Shaping a nanobody against a DUF3828 protein

A glutamine flanked by two aspartates sits in an acidic loop of our target, a DUF3828 domain-containing protein from Erwiniaceae. The binder facing it is a 126-residue nanobody. All structures here are modelled, and their effects on binding are estimates untested by experiment.

The target sequence: MKKWLLMLVTAIVAFGATAAEHNNDPQSTSLAFYNWYLTALSKEESPIDEHDPLLNEYVTQRLLQKINLLIKSPDGMDDDYFLQDQDYSDGWVNNVSVSRFTYNGKRAAGDVTLGRDPSDRQHLLVTLVHERDGWKIDEVQPESSER

The starting nanobody: EVQLVESGGGLVQPGGSLRLSCAASGFKFGGLYIIHWVRRAPGKGEELVARIRPYIGITYYADSVKGRFTISADISKNTAYLQMNSLRVEDTAVYYCARPESRSGSYSGGERSFHWGQGTLVTVSS

Computed backbone of the complex, before any changes:
Amino acid sequence: MKKWLLMLVTAIVAFGATAAEHNNDPQSTSLAFYNWYLTALSKEESPIDEHDPLLNEYVTQRLLQKINLLIKSPDGMDDDYFLQDQDYSDGWVNNVSVSRFTYNGKRAAGDVTLGRDPSDRQHLLVTLVHERDGWKIDEVQPESSER
Amino acid sequence: EVQLVESGGGLVQPGGSLRLSCAASGFKFGGLYIIHWVRRAPGKGEELVARIRPYIGITYYADSVKGRFTISADISKNTAYLQMNSLRVEDTAVYYCARPESRSGSYSGGERSFHWGQGTLVTVSS
């Protein structure tokens, strides 16, 4: 009985690590998120407006609640929060790169670049927090291309 | 190329109604874009009239038009509408459909610019 339970717990841990692969580190989380997000936008979907349940895998509840308040505000959040721009480019789809991230305790921050063409790129500073079920995006800010 | 074309303006008596249309091309109403109706009265600056997120239908109205004007969008026609009821003389203005301009590749924290249509004149007069 106890040996069987130990073997099941070990197997669950191994599956848990595999199942949460994109949440294992801030770089993987950010890359997986933006690839998924841009693909959804290219299909004329709106993960934010649809309350897509995949947002909960990538993004903190704190940030999702902040975004909802911004949408309802008088200004209505003219920019897409995750893009920090009112549009995306087809050239960004499948062209996401991430930098090495700097860690401070349960927080990490680093650069995400959307697109390859210097004339058609978006630069973002992405901050993640480490929660019980992995790294999640907690803040996105625009960044100068002068890095 | 982003284009916005307004139509439906005209002369109407106080208390009357008009429906403005804004046909968009060069982008699709989807989950990204917020569509604005803005007006400019003679000798006055720009006033936001109404705003819509077309995908989910969340709206905002200026206090001056609440309860009289209704913004809507038809995503399948890529068109936004402004239904104007109980029109008053102070509603006389050129009405513009607008979409905020992309800032791709950089951040501009202080300045907003828009893609504008040519505008449609609404005159409310006896």

Numbering runs sequentially along each chain, without an antibody scheme. Initially, the binder's CDR1 loop meets target Glu44 and Asp87, CDR2 meets Asp49, and CDR3 meets that glutamine, Gln86. Each round mutates the baseline, the best binder so far.

Is Ile56Val/Gly105Gln predicted to strengthen or weaken binding? To weaken it. In the baseline, Ile56 rests against target Asp49 and Gly105 grazes target Arg121. The variant cannot be placed reliably, so its contacts offer no explanation.

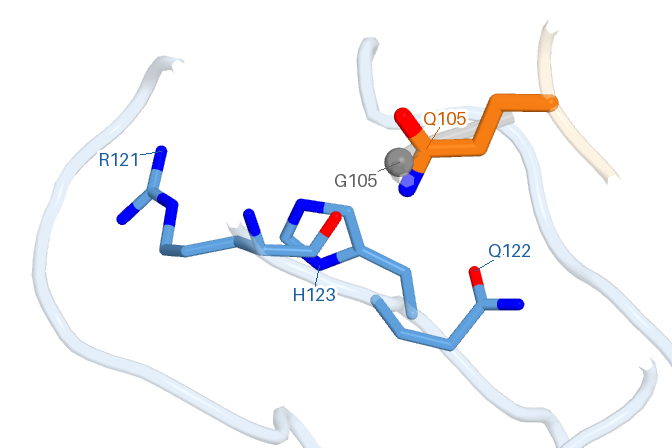
Gly105Gln overlaid on the earlier pose, with the old residue gray, the new one orange, and target Arg121, Gln122 and His123 blue. Dashes in these pictures mark polar contacts in a single prediction; the text counts only contacts that most of the models share.

Does Gly105Glu/Ser106Leu make the binder stickier? No, it is predicted to be less sticky. Binder Ser106 has no steady partner to lose, and the new pose is again uncertain. Both rounds replace Gly105, hinting that its smallness or flexibility matters.

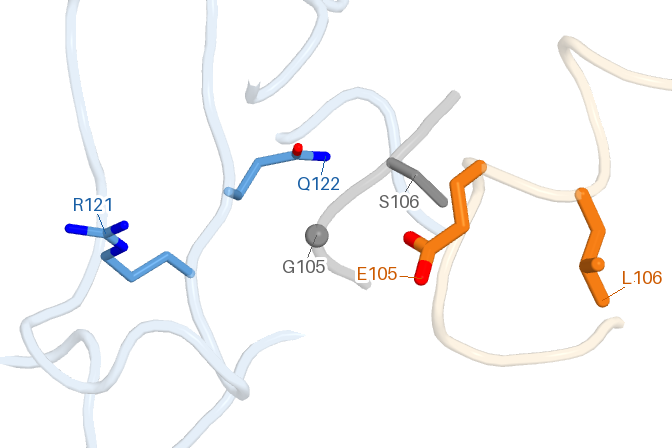
Gly105Glu/Ser106Leu overlaid on the earlier pose near target Arg121 and Gln122.

Does Lys28Arg/Gly30Phe/Leu32Phe/Ile58Leu disrupt association? No, predicted association improves, and this becomes the baseline. In a shifted pose, position 28 trades a salt bridge to target Glu44 for one to Asp87. Phe30 lies against target Glu44, Asp87 and Tyr88, where glycine held nothing. Position 32 leaves target Leu41 and Asp87 to nestle among Ile48 and Met77 through Asp80, adding a backbone hydrogen bond with Gln86. Leu58 has no steady contact. The rings plausibly help by burying more surface, though no mutation is tested alone.

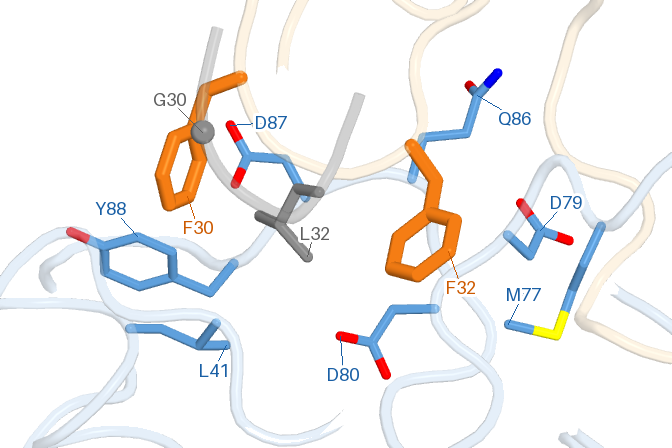
Gly30Phe/Leu32Phe with target Leu41, Met77, Gln86, Asp87 and Tyr88.

Can Phe32Arg/Ser104His out-bind the baseline? No, it is predicted to fall short. Arg32 forms salt bridges with target Asp80 and Asp87 but surrenders the ring's packing, while position 104 leaves target Pro142. Matching charges apparently fails to repay these losses.

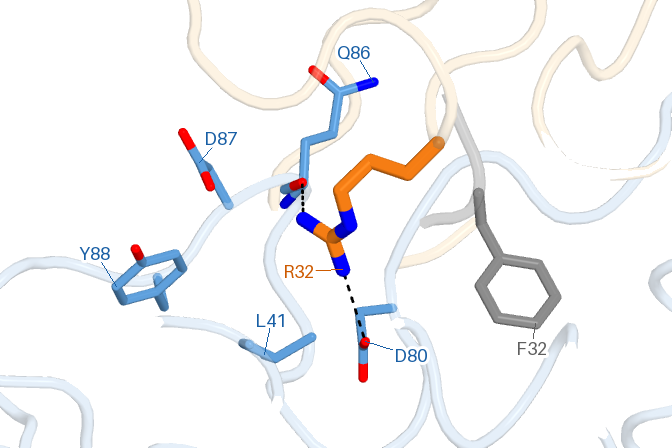
Phe32Arg near target Asp80 and Asp87, with the old binder overlaid on the new pose.

Suppose we introduce Ile52Leu/Tyr107Gly. What happens to binding? It is expected to weaken. Position 52 has no steady contact either way, and Tyr107 only brushes target Leu70 and Asp78. The effect may be indirect, since the pose moves and binder Arg28 and Phe30 lose contacts with target Asp87.

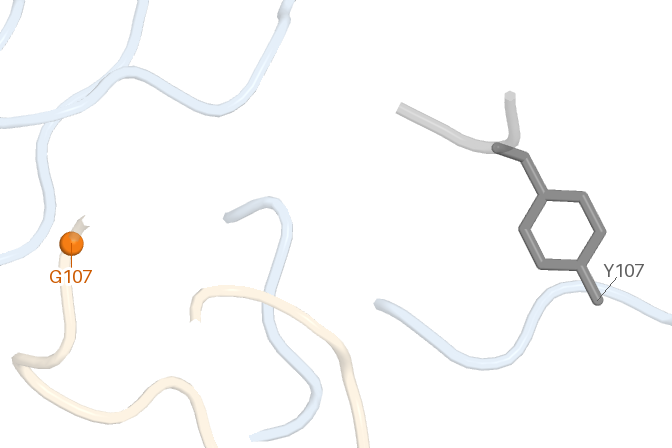
Tyr107Gly, with the old binder overlaid on the new pose and no target residue close enough to draw.

Is Arg28His/Phe30Arg/Phe32His/Arg103Asn a stronger binder? No, it is predicted to be far weaker. Three engaged CDR1 side chains change together with Arg103, whose backbone bonds to target Asp79. Without a trustworthy pose, we cannot divide the blame.

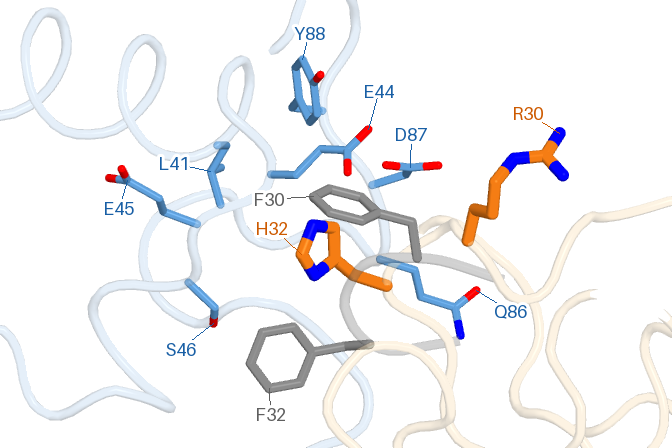
Phe30Arg/Phe32His with target Leu41, Glu44, Gln86 and Asp87.

Should Phe30Gly/Phe32Leu strengthen or weaken binding? The prediction is weaker binding. Gly30 loses hold of the target, and Leu32 returns to target Leu41 and Asp87 without the Gln86 backbone bond. Because binder Arg28 and Leu58 remain, this reversal shows that the phenylalanines contribute as a pair.

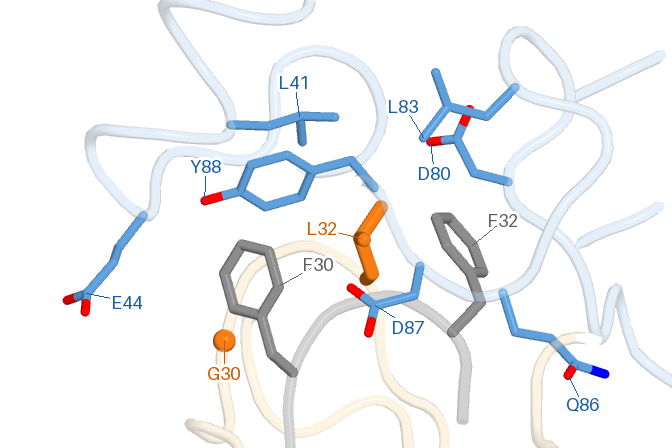
Phe30Gly/Phe32Leu with target Leu41, Glu44, Asp80 and Asp87.

Does Ile34Trp/Ser102Asn make the binder stickier? Yes, in the prediction, and both mutations carry forward. Ile34 leans on target Asp78, whereas tryptophan, with its ring NH, hydrogen-bonds to the backbone of target Met77. Position 102 switches from target Asp79 and Gln86 to Asp85. As the pose adjusts, binder Arg51 replaces Arg112 in pairing with target Asp78. Either mutation could account for the gain.

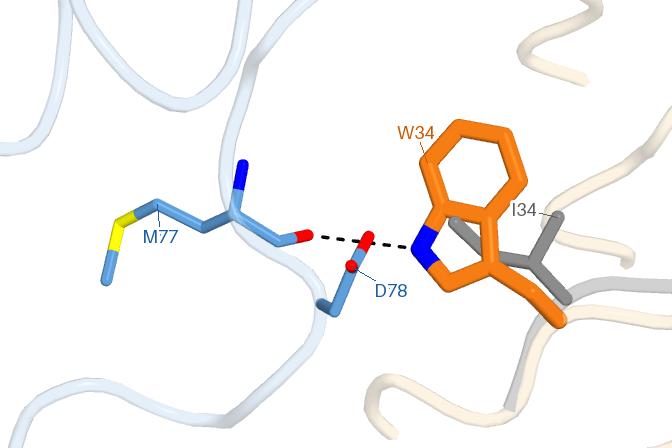
Ile34Trp beside target Met77 and Asp78.

Does Arg53Tyr/Arg99Ser disrupt association? Yes, modelled association suffers greatly. Tyr53 still hydrogen-bonds to target Asp49 but cannot supply arginine's salt bridge, and the pose shifts, costing binder Phe30 its packing. Position 99 only skims target Gln86 either way. Removing two positive charges probably suits this acidic surface poorly.

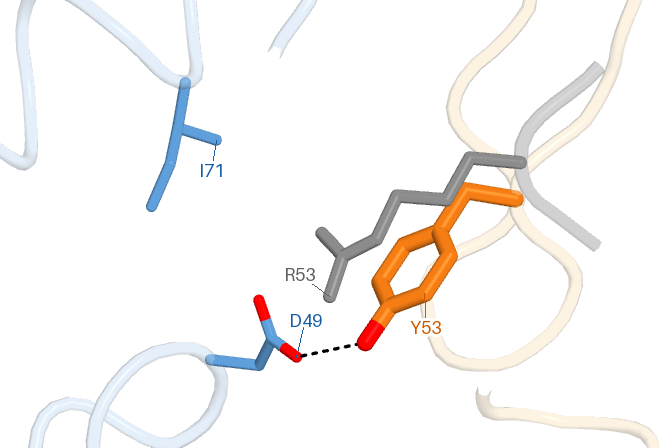
Arg53Tyr beside target Asp49 and Ile71.

Can Pro100Leu/Tyr107Gly out-bind the baseline? Yes, it is predicted to, and it becomes the new baseline. Position 100 keeps its backbone bond to target Gln86, and position 107 stays marginal. The gains lie elsewhere: binder Arg103 reaches target Gln84 and Pro142, and binder Arg112 pairs with target Asp85. Since Tyr107Gly also appeared in a losing round, release from proline's rigidity is a tempting explanation, but it remains an inference.

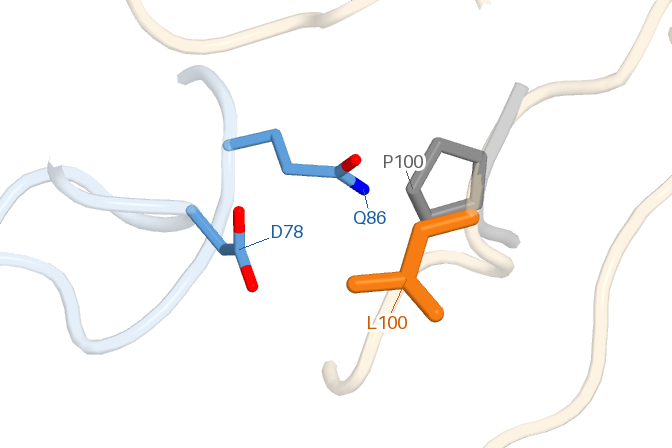
Pro100Leu beside target Asp78 and Gln86.

What would Tyr33Lys/Leu100Pro do to binding? It would probably weaken, the model says. Lys33 gains a salt bridge to target Asp87 but lacks tyrosine's contact with Gln86. Binder Phe32 and Trp34 also lose their hydrogen bonds to the target backbone, which may outweigh the new charge pair.

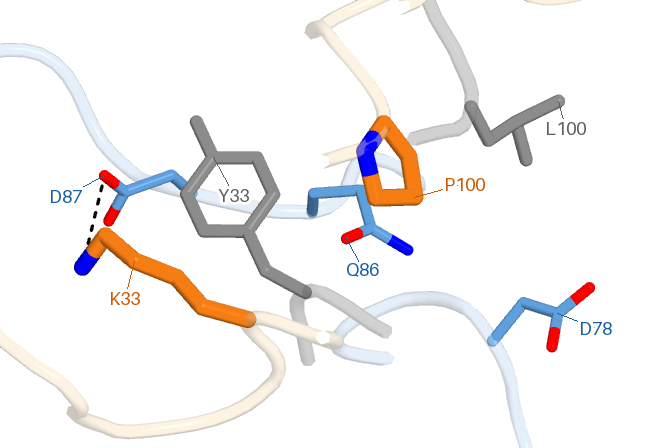
Tyr33Lys/Leu100Pro with target Asp78, Gln86 and Asp87.

Is Leu100Thr/Arg103Gln a stronger binder? No, its computed binding is far weaker. Thr100 preserves the backbone bond to target Gln86. Arg103, however, bridges to target Asp79 and touches Gln84, Asp85 and Pro142, and the shorter, neutral glutamine holds none of them. That seems the likelier cause.

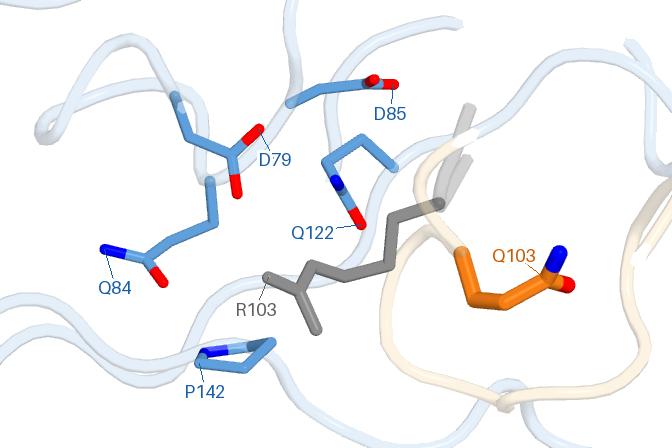
Arg103Gln with target Asp79, Gln84, Asp85 and Pro142.

Is Phe30Lys/Tyr33Lys/Leu100Lys/Asn102Ser predicted to strengthen or weaken binding? To weaken it greatly. Lys33 and Lys100 pair with target Asp87 and Asp78, respectively, and Ser102 still bonds to target Asp85. But Lys30 scarcely touches the target, and binder Arg28 loses its bridge to target Glu44. Even on an acidic site, added charge seems a poor substitute for fitted rings.

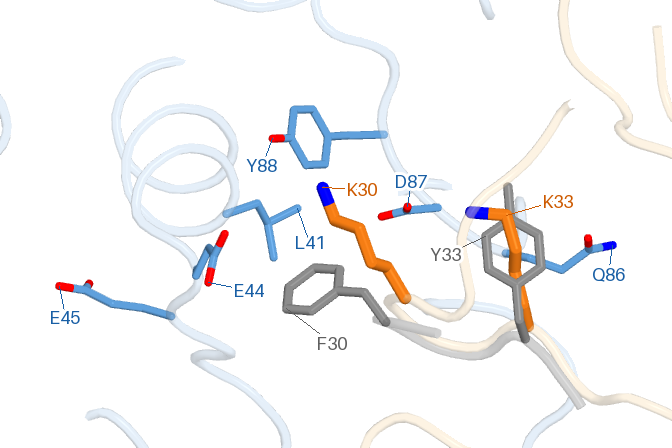
Phe30Lys/Tyr33Lys with target Leu41, Glu44, Gln86 and Asp87.

Does Phe30His/Arg99Leu make the binder stickier? No, it is modelled as much less sticky. The smaller, more polar His30 keeps target Glu44 but loses Leu41 and Asp87, and position 99 gives up its faint touch on target Gln86. The pose shifts, and binder Arg28, Arg51 and Arg103 lose salt bridges. Either mutation could be responsible.

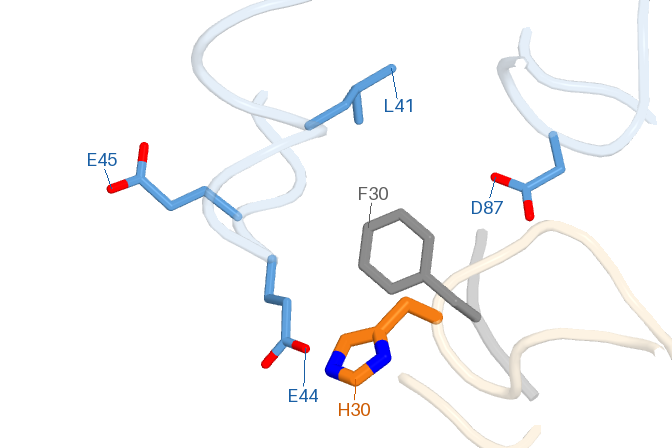
Phe30His with target Leu41, Glu44 and Asp87.

Does Phe32Trp/Trp34Tyr disrupt association? No, predicted association is about the same, and the baseline stays. Trp32 keeps phenylalanine's contacts and adds target Ile71, while Tyr34 preserves the bond to the backbone of target Met77. Both positions appear to accept another aromatic able to do the same job.

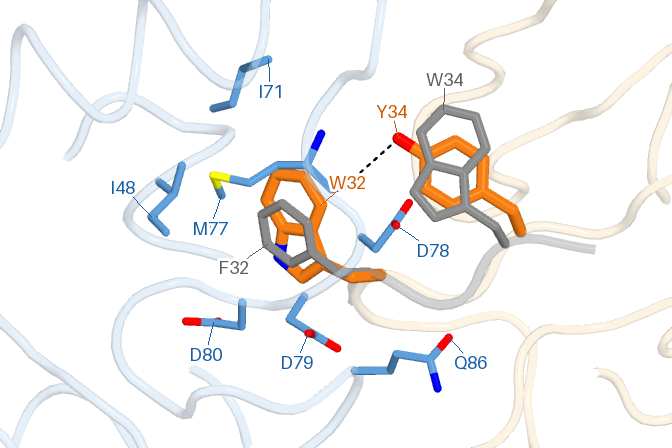
Phe32Trp/Trp34Tyr with target Ile48, Ile71, Met77 and Gln86.

Can Phe32Arg/Arg103Lys out-bind the baseline? No, it is predicted to fall far short. In a shifted pose, Arg32 abandons the ring's niche for target Ser46, and Lys103 keeps none of arginine's partners. Position 103 may need arginine's reach and broad hydrogen-bonding group, although the change at 32 confounds this.

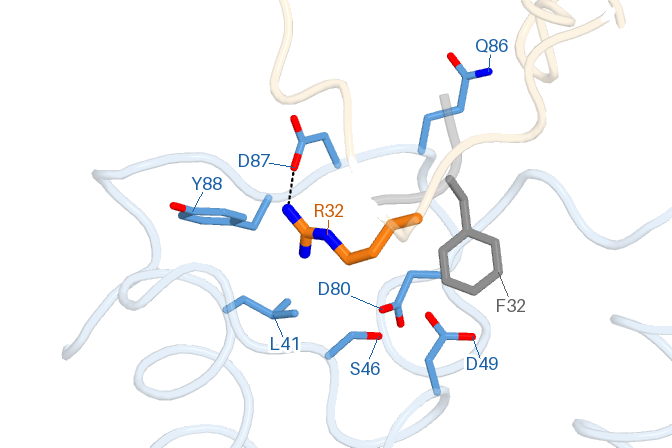
Phe32Arg with target Ser46, Asp80, Gln86 and Asp87.

Suppose we make Arg28Tyr/Tyr55Ser. How does binding respond? It is expected to weaken sharply. In the baseline, Arg28 bridges target Glu44 and Asp87, while Tyr55 spans target Glu44, Ser46, Asp49 and Glu50. Losing that charge and reach is a plausible cause, but the variant has no dependable pose to check.

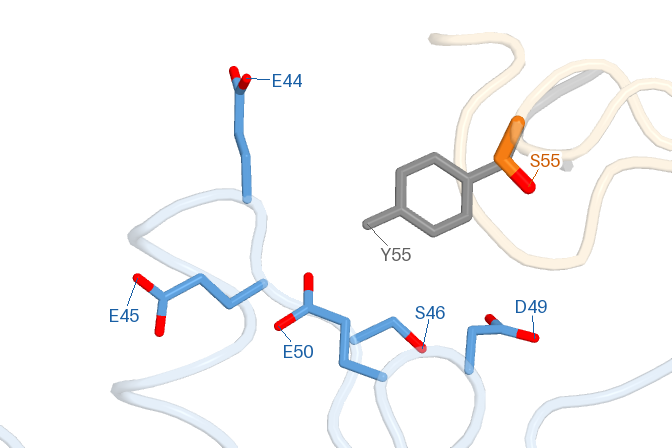
Tyr55Ser overlaid on the earlier pose near target Glu44, Ser46, Asp49 and Glu50.

Is Trp34Ile/Leu100Pro a stronger binder? No, it is predicted to be much weaker. Ile34 returns to target Asp78, forfeiting the Met77 bond. Pro100 still bonds to target Gln86, yet binder Arg103 loses target Gln84 and Pro142, the contacts it gained when Leu100 arrived. This fits the idea that proline constrains CDR3 unfavorably, without separating the two reversals.

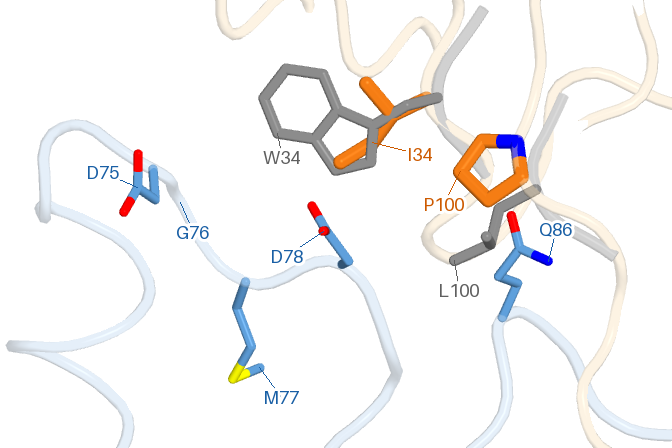
Trp34Ile/Leu100Pro with target Met77, Asp78 and Gln86.

The best design is therefore the one from round ten, carrying Lys28Arg/Gly30Phe/Leu32Phe/Ile34Trp/Ile58Leu/Pro100Leu/Ser102Asn/Tyr107Gly. It is predicted to bind far better than the start, with a confidently modelled interface.

Its sequence: EVQLVESGGGLVQPGGSLRLSCAASGFRFFGFYWIHWVRRAPGKGEELVARIRPYIGLTYYADSVKGRFTISADISKNTAYLQMNSLRVEDTAVYYCARLENRSGSGSGGERSFHWGQGTLVTVSS

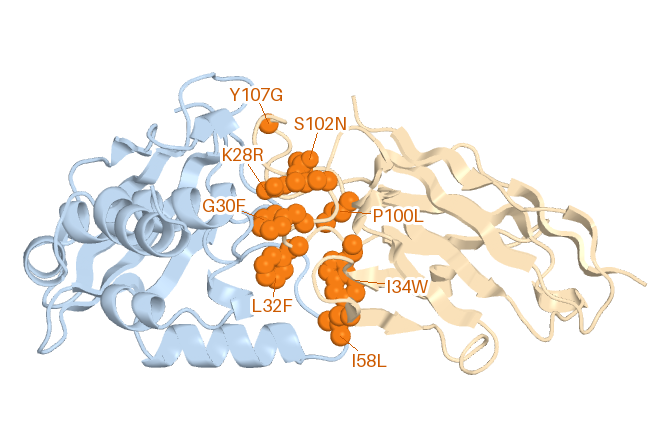
The final complex, with the target pale blue, the binder pale orange, and side chains that differ from the start as orange spheres.

So what does this target want? The predictions favor aromatic packing in CDR1: phenylalanine at 30 against target Leu41, Glu44 and Asp87, phenylalanine or tryptophan at 32 beside target Ile48 and Met77, and tyrosine at 33 over target Gln86. At 34, they favor an aromatic that can hydrogen-bond to the target backbone.

Around these rings, they favor binder arginines at 28, 53 and 103 facing the target's carboxylates, and tyrosine at 55. In CDR3, the preferred design places Leu100 and Asn102 along target Gln86 and Asp85. They discourage trading CDR1 rings for positive charges, restoring proline at 100, or replacing binder Arg99, Arg103 or Gly105. Because every round changes several residues, each preference is inferred from combinations.